The target is a DUF4393 domain-containing protein from Bacteroidales.

Target sequence: MKKENVIEKGMVAIKGITAMIPVLGGTLTSVWSDIDAIQAKRKHERLEEFYLSLEMEVQKIKEQINESYINQPDFLDVFEQTARHIVNERKEEKRILFRNILLSSITAKECSYDKTEKYLRILEQMNGLELLILRILQNPSEFNRQNGEKIKDPNAPTPGYRNLIIYTRTYFFIEMLSELLNAAQEDVAESIYYLESNRLIVDNVSLSKLQTNGHPIRTLEDKLTSKGKDLIAFIIR

Starting nanobody, numbered sequentially along the chain: QLQLVESGGGLVQAGGSMRLSCAASRNTFFLYMGWHRQAPGKQRELVAKITLFGINYADSVKGRFTISRDNTKNTVYLQMNSLKVEDTAVYYCAAEIYIDDDDYWGQGTQVTVSS

Predicted complex (target, then binder):
Amino acid sequence: MKKENVIEKGMVAIKGITAMIPVLGGTLTSVWSDIDAIQAKRKHERLEEFYLSLEMEVQKIKEQINESYINQPDFLDVFEQTARHIVNERKEEKRILFRNILLSSITAKECSYDKTEKYLRILEQMNGLELLILRILQNPSEFNRQNGEKIKDPNAPTPGYRNLIIYTRTYFFIEMLSELLNAAQEDVAESIYYLESNRLIVDNVSLSKLQTNGHPIRTLEDKLTSKGKDLIAFIIR
Amino acid sequence: QLQLVESGGGLVQAGGSMRLSCAASRNTFFLYMGWHRQAPGKQRELVAKITLFGINYADSVKGRFTISRDNTKNTVYLQMNSLKVEDTAVYYCAAEIYIDDDDYWGQGTQVTVSS
Repeated sequence: MKKENVIEKGMVAIKGITAMIPVLGGTLTSVWSDIDAIQAKRKHERLEEFYLSLEMEVQKIKEQINESYINQPDFLDVFEQTARHIVNERKEEKRILFRNILLSSITAKECSYDKTEKYLRILEQMNGLELLILRILQNPSEFNRQNGEKIKDPNAPTPGYRNLIIYTRTYFFIEMLSELLNAAQEDVAESIYYLESNRLIVDNVSLSKLQTNGHPIRTLEDKLTSKGKDLIAFIIR
Repeated sequence: QLQLVESGGGLVQAGGSMRLSCAASRNTFFLYMGWHRQAPGKQRELVAKITLFGINYADSVKGRFTISRDNTKNTVYLQMNSLKVEDTAVYYCAAEIYIDDDDYWGQGTQVTVSS
């Protein structure tokens, strides 16, 4: 049985990335060497995973890369910040999101150190509930369908019959979101505060309500700001 | 606390099909749920996972395996078609939830594909 040589793969990836983005060569090697001197094996494996996946993804997007931006010192700073976040992040899914922010930053029409650094910081402080809420608010109706129609329309037609009684009710954002999540309203409210304070969702969403005789899931619609939508576009590739 | 219980493993002939199930003991949303496998003498490898933003498959199983989830039953499924001898392994269910930092693992279920 052959075993992978983890360290050799990392060094191969450094060379491959350097061929495509020469300015990174020194930074890639420096971050790698810092771990060898100080860090546990697991942090080394996270960095290798990042370099291997980065090499693969850069190859796919090479013609989309903003050449002016990647030759600036600002890019080297963002890259090093991204690499440091990844080394210290236990969760693979979140490490992938950090990588995706970096990739999106170098293919954007208007690349920005300040915007990218802000998104890295927001993601670093974001917990799993906040990520789940963003996923839901991206398309609440689709999420609800995928999860067994947990939020039901009380007036939905019964097959073969029309409903004779039509109910109009008031549906509150926090209650609907908490029900869909099966989470305590207090935890949801805390996460909503974090998202609102970073302007990812509209102001005063916790007070939002909808009075309707159908489609209570619409209580959750149109709650992302343009910044929230942009962040999601940066983390999804 | 959170327990994952796999079922559905066993012996199957090459070219056959099998469905694995993984039931979670608690009704919660997962950041991911998925399947890993470990053949004798090999490292554990990802097979398939459902994350918040998509589904990922190992290259070796794309087109043959399908992962799905029933959140009303807190269960994830792995449909394995066109099975090969190389798919023989212990299959582990894995999950991550939004309130914990650790991954959760099942005990594993043996899948044996005979030629």

Every structure and binding outcome described here is computed rather than measured.

## Variant 1: position 98

Swapping Y to S at position 98, in CDR3, is predicted to weaken binding relative to the starting design, the first incumbent. Y98 rests against target G128, L129 and A183, whereas the serine variant has no reliable pose. Serine is probably too small to cover this mostly nonpolar patch.

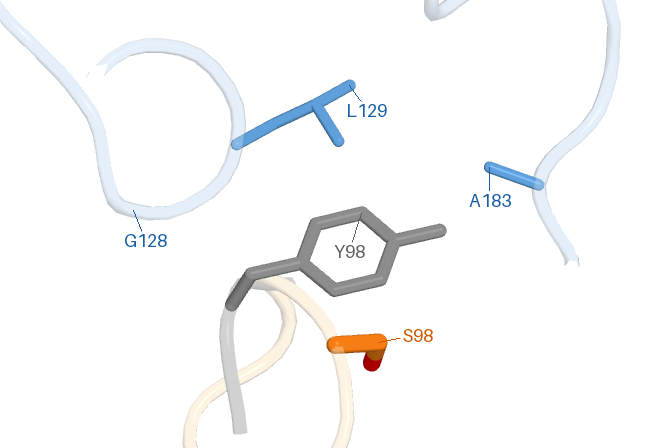
Y to S at position 98, with the old side chain gray, the new one orange, and target G128, L129 and A183 blue. Here and below, any dashes link polar atoms that lie close in one sampled model; the description keeps to bonds found in a majority of the models.

## Variant 2: positions 49 and 53

Two CDR2 swaps, K to R at position 49 and F to D at position 53, are together predicted to weaken binding. In the incumbent, K49 forms salt bridges with target E92 and E93, and F53 lies against target R135, I235 and I236. The variant cannot be placed with confidence. A carboxylate beside two isoleucines is a plausible cause, though neither swap is tested alone.

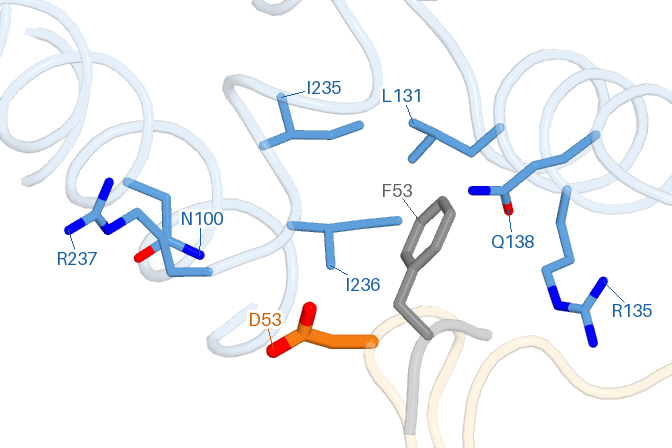
F to D at position 53, overlaid on the incumbent's pose near target R135, I235 and I236.

## Variant 3: positions 27 and 53

Pairing N to Q at position 27, in CDR1, with F to D at position 53 is also predicted to weaken binding. The incumbent's N27 makes a backbone hydrogen bond to target N182; the variant has no dependable pose. Because it shares D53 with the previous variant, suspicion falls on the loss of the phenyl ring.

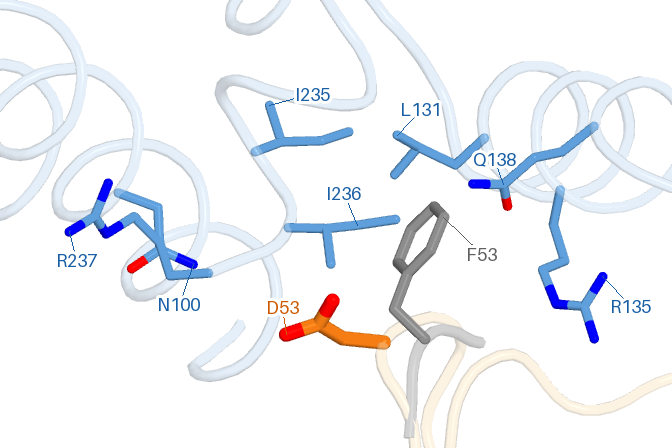
F to D at position 53, superimposed on the incumbent's pose beside target L131, R135, I235 and I236.

## Variant 4: positions 52 and 101

With L to R at position 52 and D to G at position 101, predicted binding weakens. L52, in CDR2, touches target L131 and L132 and hydrogen-bonds through its backbone to target R135. D101, in CDR3, holds target R90 by a salt bridge and a backbone hydrogen bond. No convincing pose remains, perhaps because one swap brings positive charge near R135 while the other removes a charge pair.

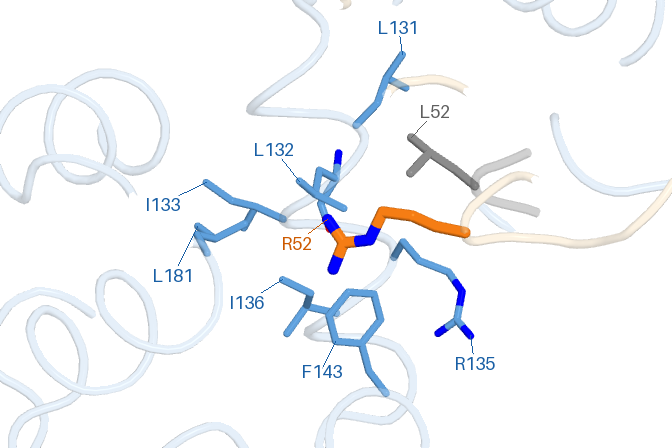
L to R at position 52, overlaid on the incumbent's pose near target L131, L132 and R135.

## Variant 5: positions 27 and 29

Swapping N to Y at position 27 and F to L at position 29 leaves predicted binding about the same. Y27 trades the hydrogen bond to target N182 for contact with target K150, while L29 keeps the phenylalanine's target partners, L132, F143, N147 and L181. The binder's framework residue N71 shifts from target N147 to Q146. This part of CDR1 appears tolerant, and the starting design remains the incumbent.

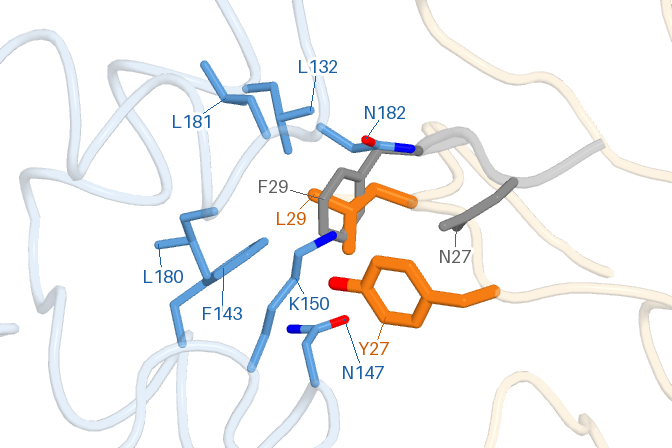
N to Y at position 27 and F to L at position 29, with target L132, F143, K150, L181 and N182.

## Variant 6: positions 49 and 56

Combining K to R at position 49 with N to E at position 56, both in CDR2, is predicted to strengthen binding greatly. Where K49 pairs with target E92 and E93, R49 pairs with target E49 and E92 and leans on I96. N56 has no consistent partner, but E56 forms a salt bridge with target R99. Binder L31 and Y32 gain contacts along target K91 to E93, although binder E96 loses its salt bridge to K91.

R49 also lies near target R99, so E56 may offset that repulsion, but the credit cannot be divided. Both swaps carry forward in the new incumbent.

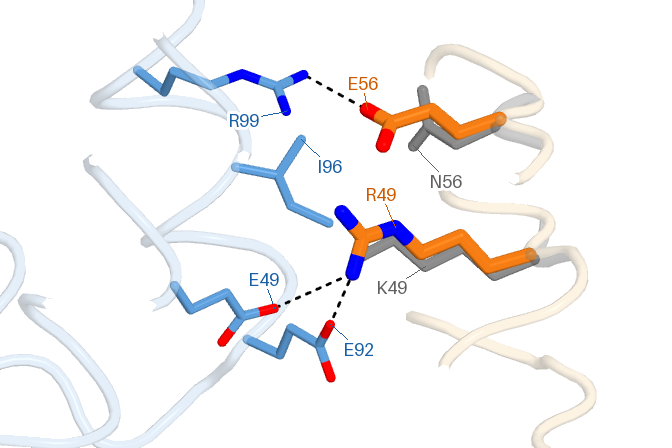
K to R at position 49 and N to E at position 56, with the old binder overlaid on the new pose beside target E49, E92, I96 and R99.

## Variant 7: positions 53 and 100

Predicted binding weakens sharply with F to P at position 53 and D to S at position 100. The incumbent's F53 sits among target L97, R135, I235 and I236, and its D100, in CDR3, makes a backbone hydrogen bond to target K91. The variant yields no trustworthy pose. Serine could in principle keep a backbone bond, so proline, which removes the aromatic ring and constrains the loop, is the likelier cause.

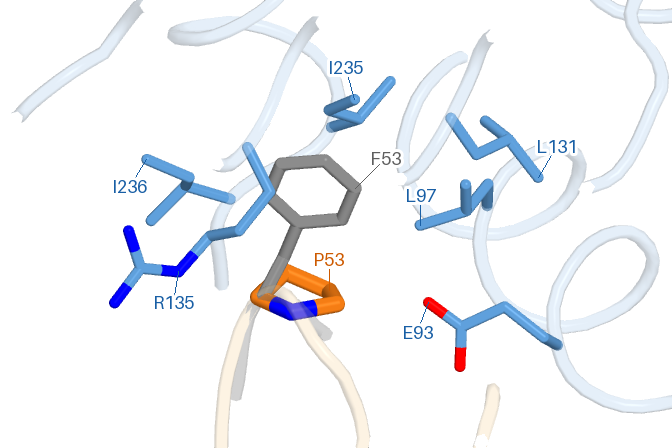
F to P at position 53, overlaid on the incumbent's pose among target L97, R135, I235 and I236.

## Variant 8: positions 51 and 96

Swapping T to S at position 51 and E to L at position 96 is predicted to weaken binding greatly. T51, in CDR2, touches target E93. E96, in CDR3, lies against target K91 and E92 and hydrogen-bonds to the backbone of E92 and E93, despite the nearby like charge. Leucine's side chain cannot make those bonds, which may explain why the pose becomes uncertain, though threonine's lost methyl could contribute.

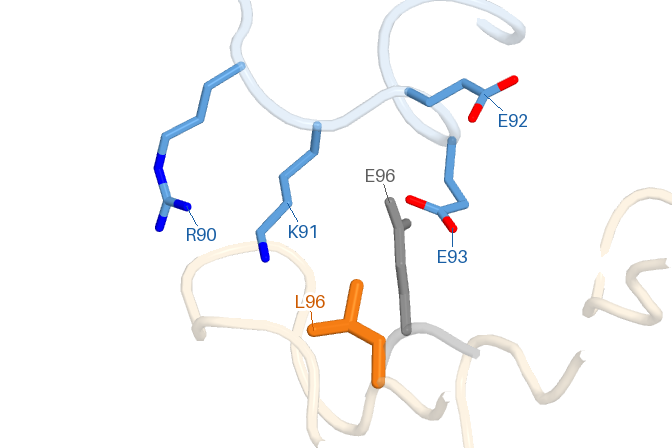
E to L at position 96, with target R90, K91, E92 and E93.

## Variant 9: position 98

On its own, Y to G at position 98 is predicted to weaken binding. The tyrosine covers target G128, L129 and L132, which glycine hardly reaches. Target K91 also loses its contact with binder L31 and its salt bridge with binder D101. As with serine, the patch seems to need a larger side chain.

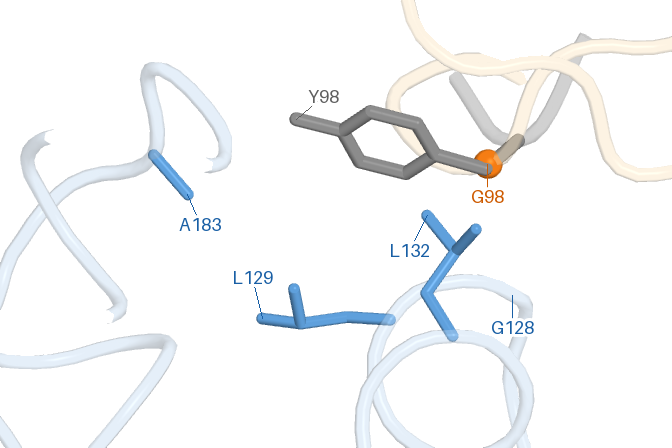
Y to G at position 98, with target G128, L129, L132 and A183.

## Variant 10: positions 49 and 96

Together, R to K at position 49 and E to F at position 96 are predicted to weaken binding severely. The incumbent uses R49 to bridge target E49 and E92, and E96 to bond to the target backbone; the variant finds no reliable placement. Lysine supports a pose in the starting design, so the evidence points more toward a second nonpolar replacement of E96, without isolating it.

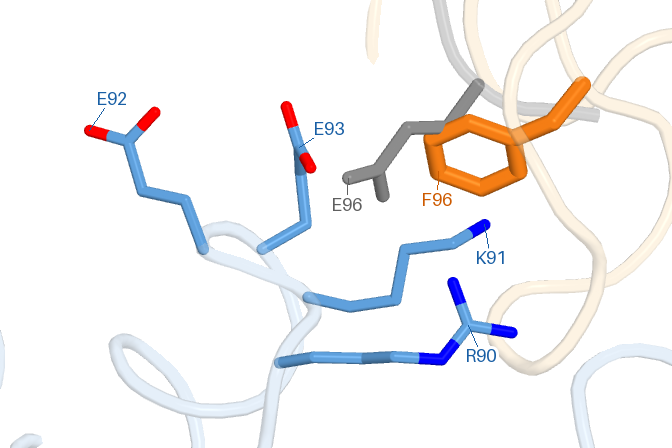
E to F at position 96, beside target R90, K91, E92 and E93.

## Variant 11: positions 29 and 51

Swapping F to Q at position 29 and T to H at position 51 is predicted to strengthen binding. Q29 keeps contact with target L132 but gives up F143 and L181. H51 retains threonine's contact with target E93, adds a hydrogen bond to it and reaches I96. These gains plausibly outweigh both the lost contacts and a new approach of binder D103 to the like-charged target E92, although the swaps are not separated. Both pass into the new incumbent.

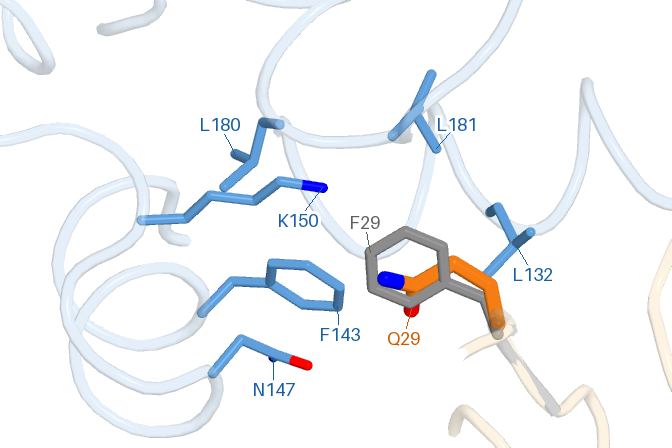
F to Q at position 29, with target L132, F143 and L181.

## Variant 12: positions 49 and 52

With R to Y at position 49 and L to H at position 52, predicted binding becomes far weaker. The incumbent's R49 forms a salt bridge with target E92, and its L52 nestles against target E93, L131 and L132. No clear pose emerges for the variant. Losing the positive charge, placing a polar ring against the leucines, or both could be responsible.

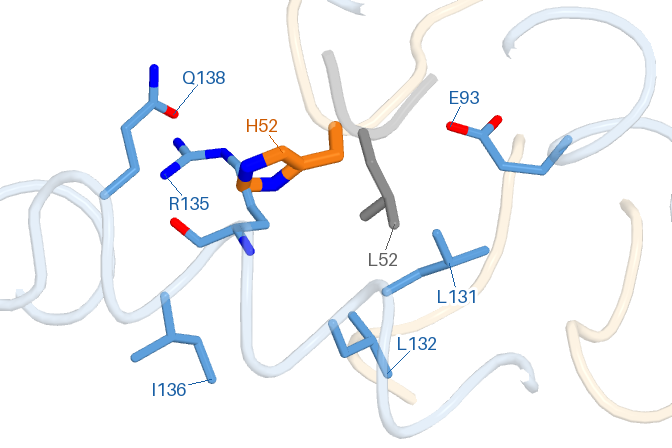
L to H at position 52, overlaid on the incumbent's pose near target E93, L131, L132 and R135.

## Variant 13: position 32

Swapping Y to R at position 32, in CDR1, is predicted to weaken binding greatly. Y32 rests on target E92, so arginine might seem a natural partner, yet the variant cannot be docked with confidence. The contacts do not explain this result.

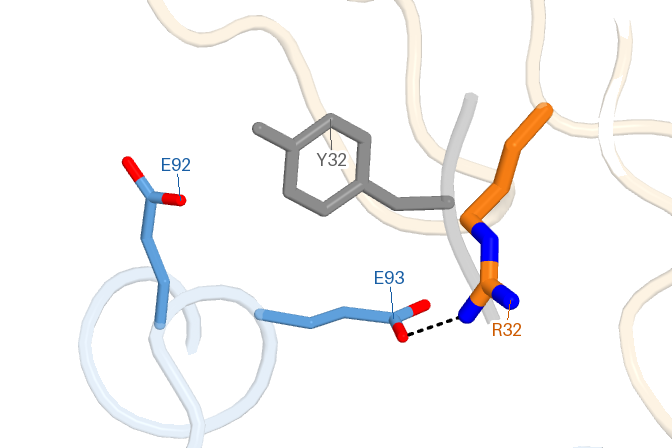
Y to R at position 32, with target E92 and E93.

## Variant 14: position 32

Swapping Y to V at position 32 is predicted to strengthen binding greatly. Tyrosine touches only target E92, whereas valine touches both E92 and E93, and binder F53 gains contact with target L134. A compact side chain may let the surfaces settle together, which would also fit the result with the long arginine. The swap is kept.

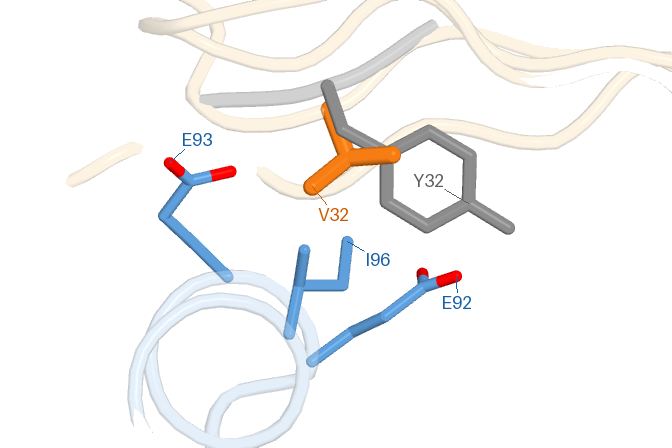
Y to V at position 32, with target E92, E93 and I96.

## The resulting design

Variant 14 is the best overall. It differs from the start by Q29, V32, R49, H51 and E56, and is predicted to bind far more strongly, with a confidently modelled interface.

Final sequence: QLQLVESGGGLVQAGGSMRLSCAASRNTQFLVMGWHRQAPGKQRELVARIHLFGIEYADSVKGRFTISRDNTKNTVYLQMNSLKVEDTAVYYCAAEIYIDDDDYWGQGTQVTVSS

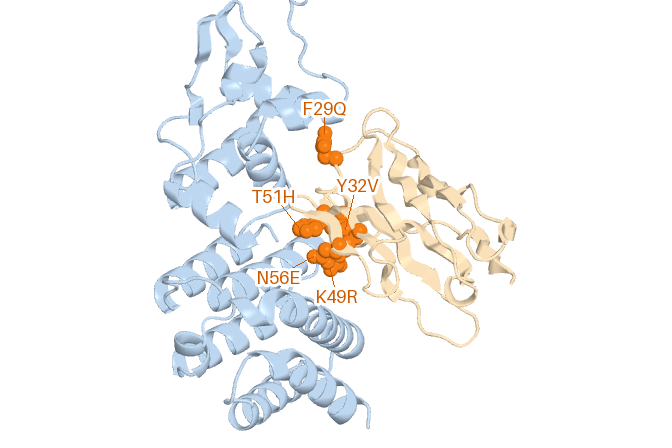
The final complex, with the target pale blue, the binder pale orange and side chains that differ from the start as orange spheres.

The predictions favor a binder that serves two kinds of target surface. Against the nonpolar patches, they favor leucine at binder position 52 for target L131 and L132, phenylalanine at 53 for target L97, L134, I235 and I236, and a large side chain such as tyrosine at 98 for target G128, L129 and L132.

Around the charged stretch from target R90 to R99, they favor binder R49 together with E56, a compact valine at 32, and a glutamate at 96 that can bond to the target backbone. Histidine at 51, tested only alongside Q29, suits target E93, while binder D101 pairs with target R90 and K91. Binder positions 27 and 29 appear more forgiving.

The predictions disfavor small residues at 98 and arginine at 32. On the less direct evidence of paired swaps, they also disfavor aspartate or proline at 53, charged or polar residues at 52, tyrosine at 49 and nonpolar residues at 96.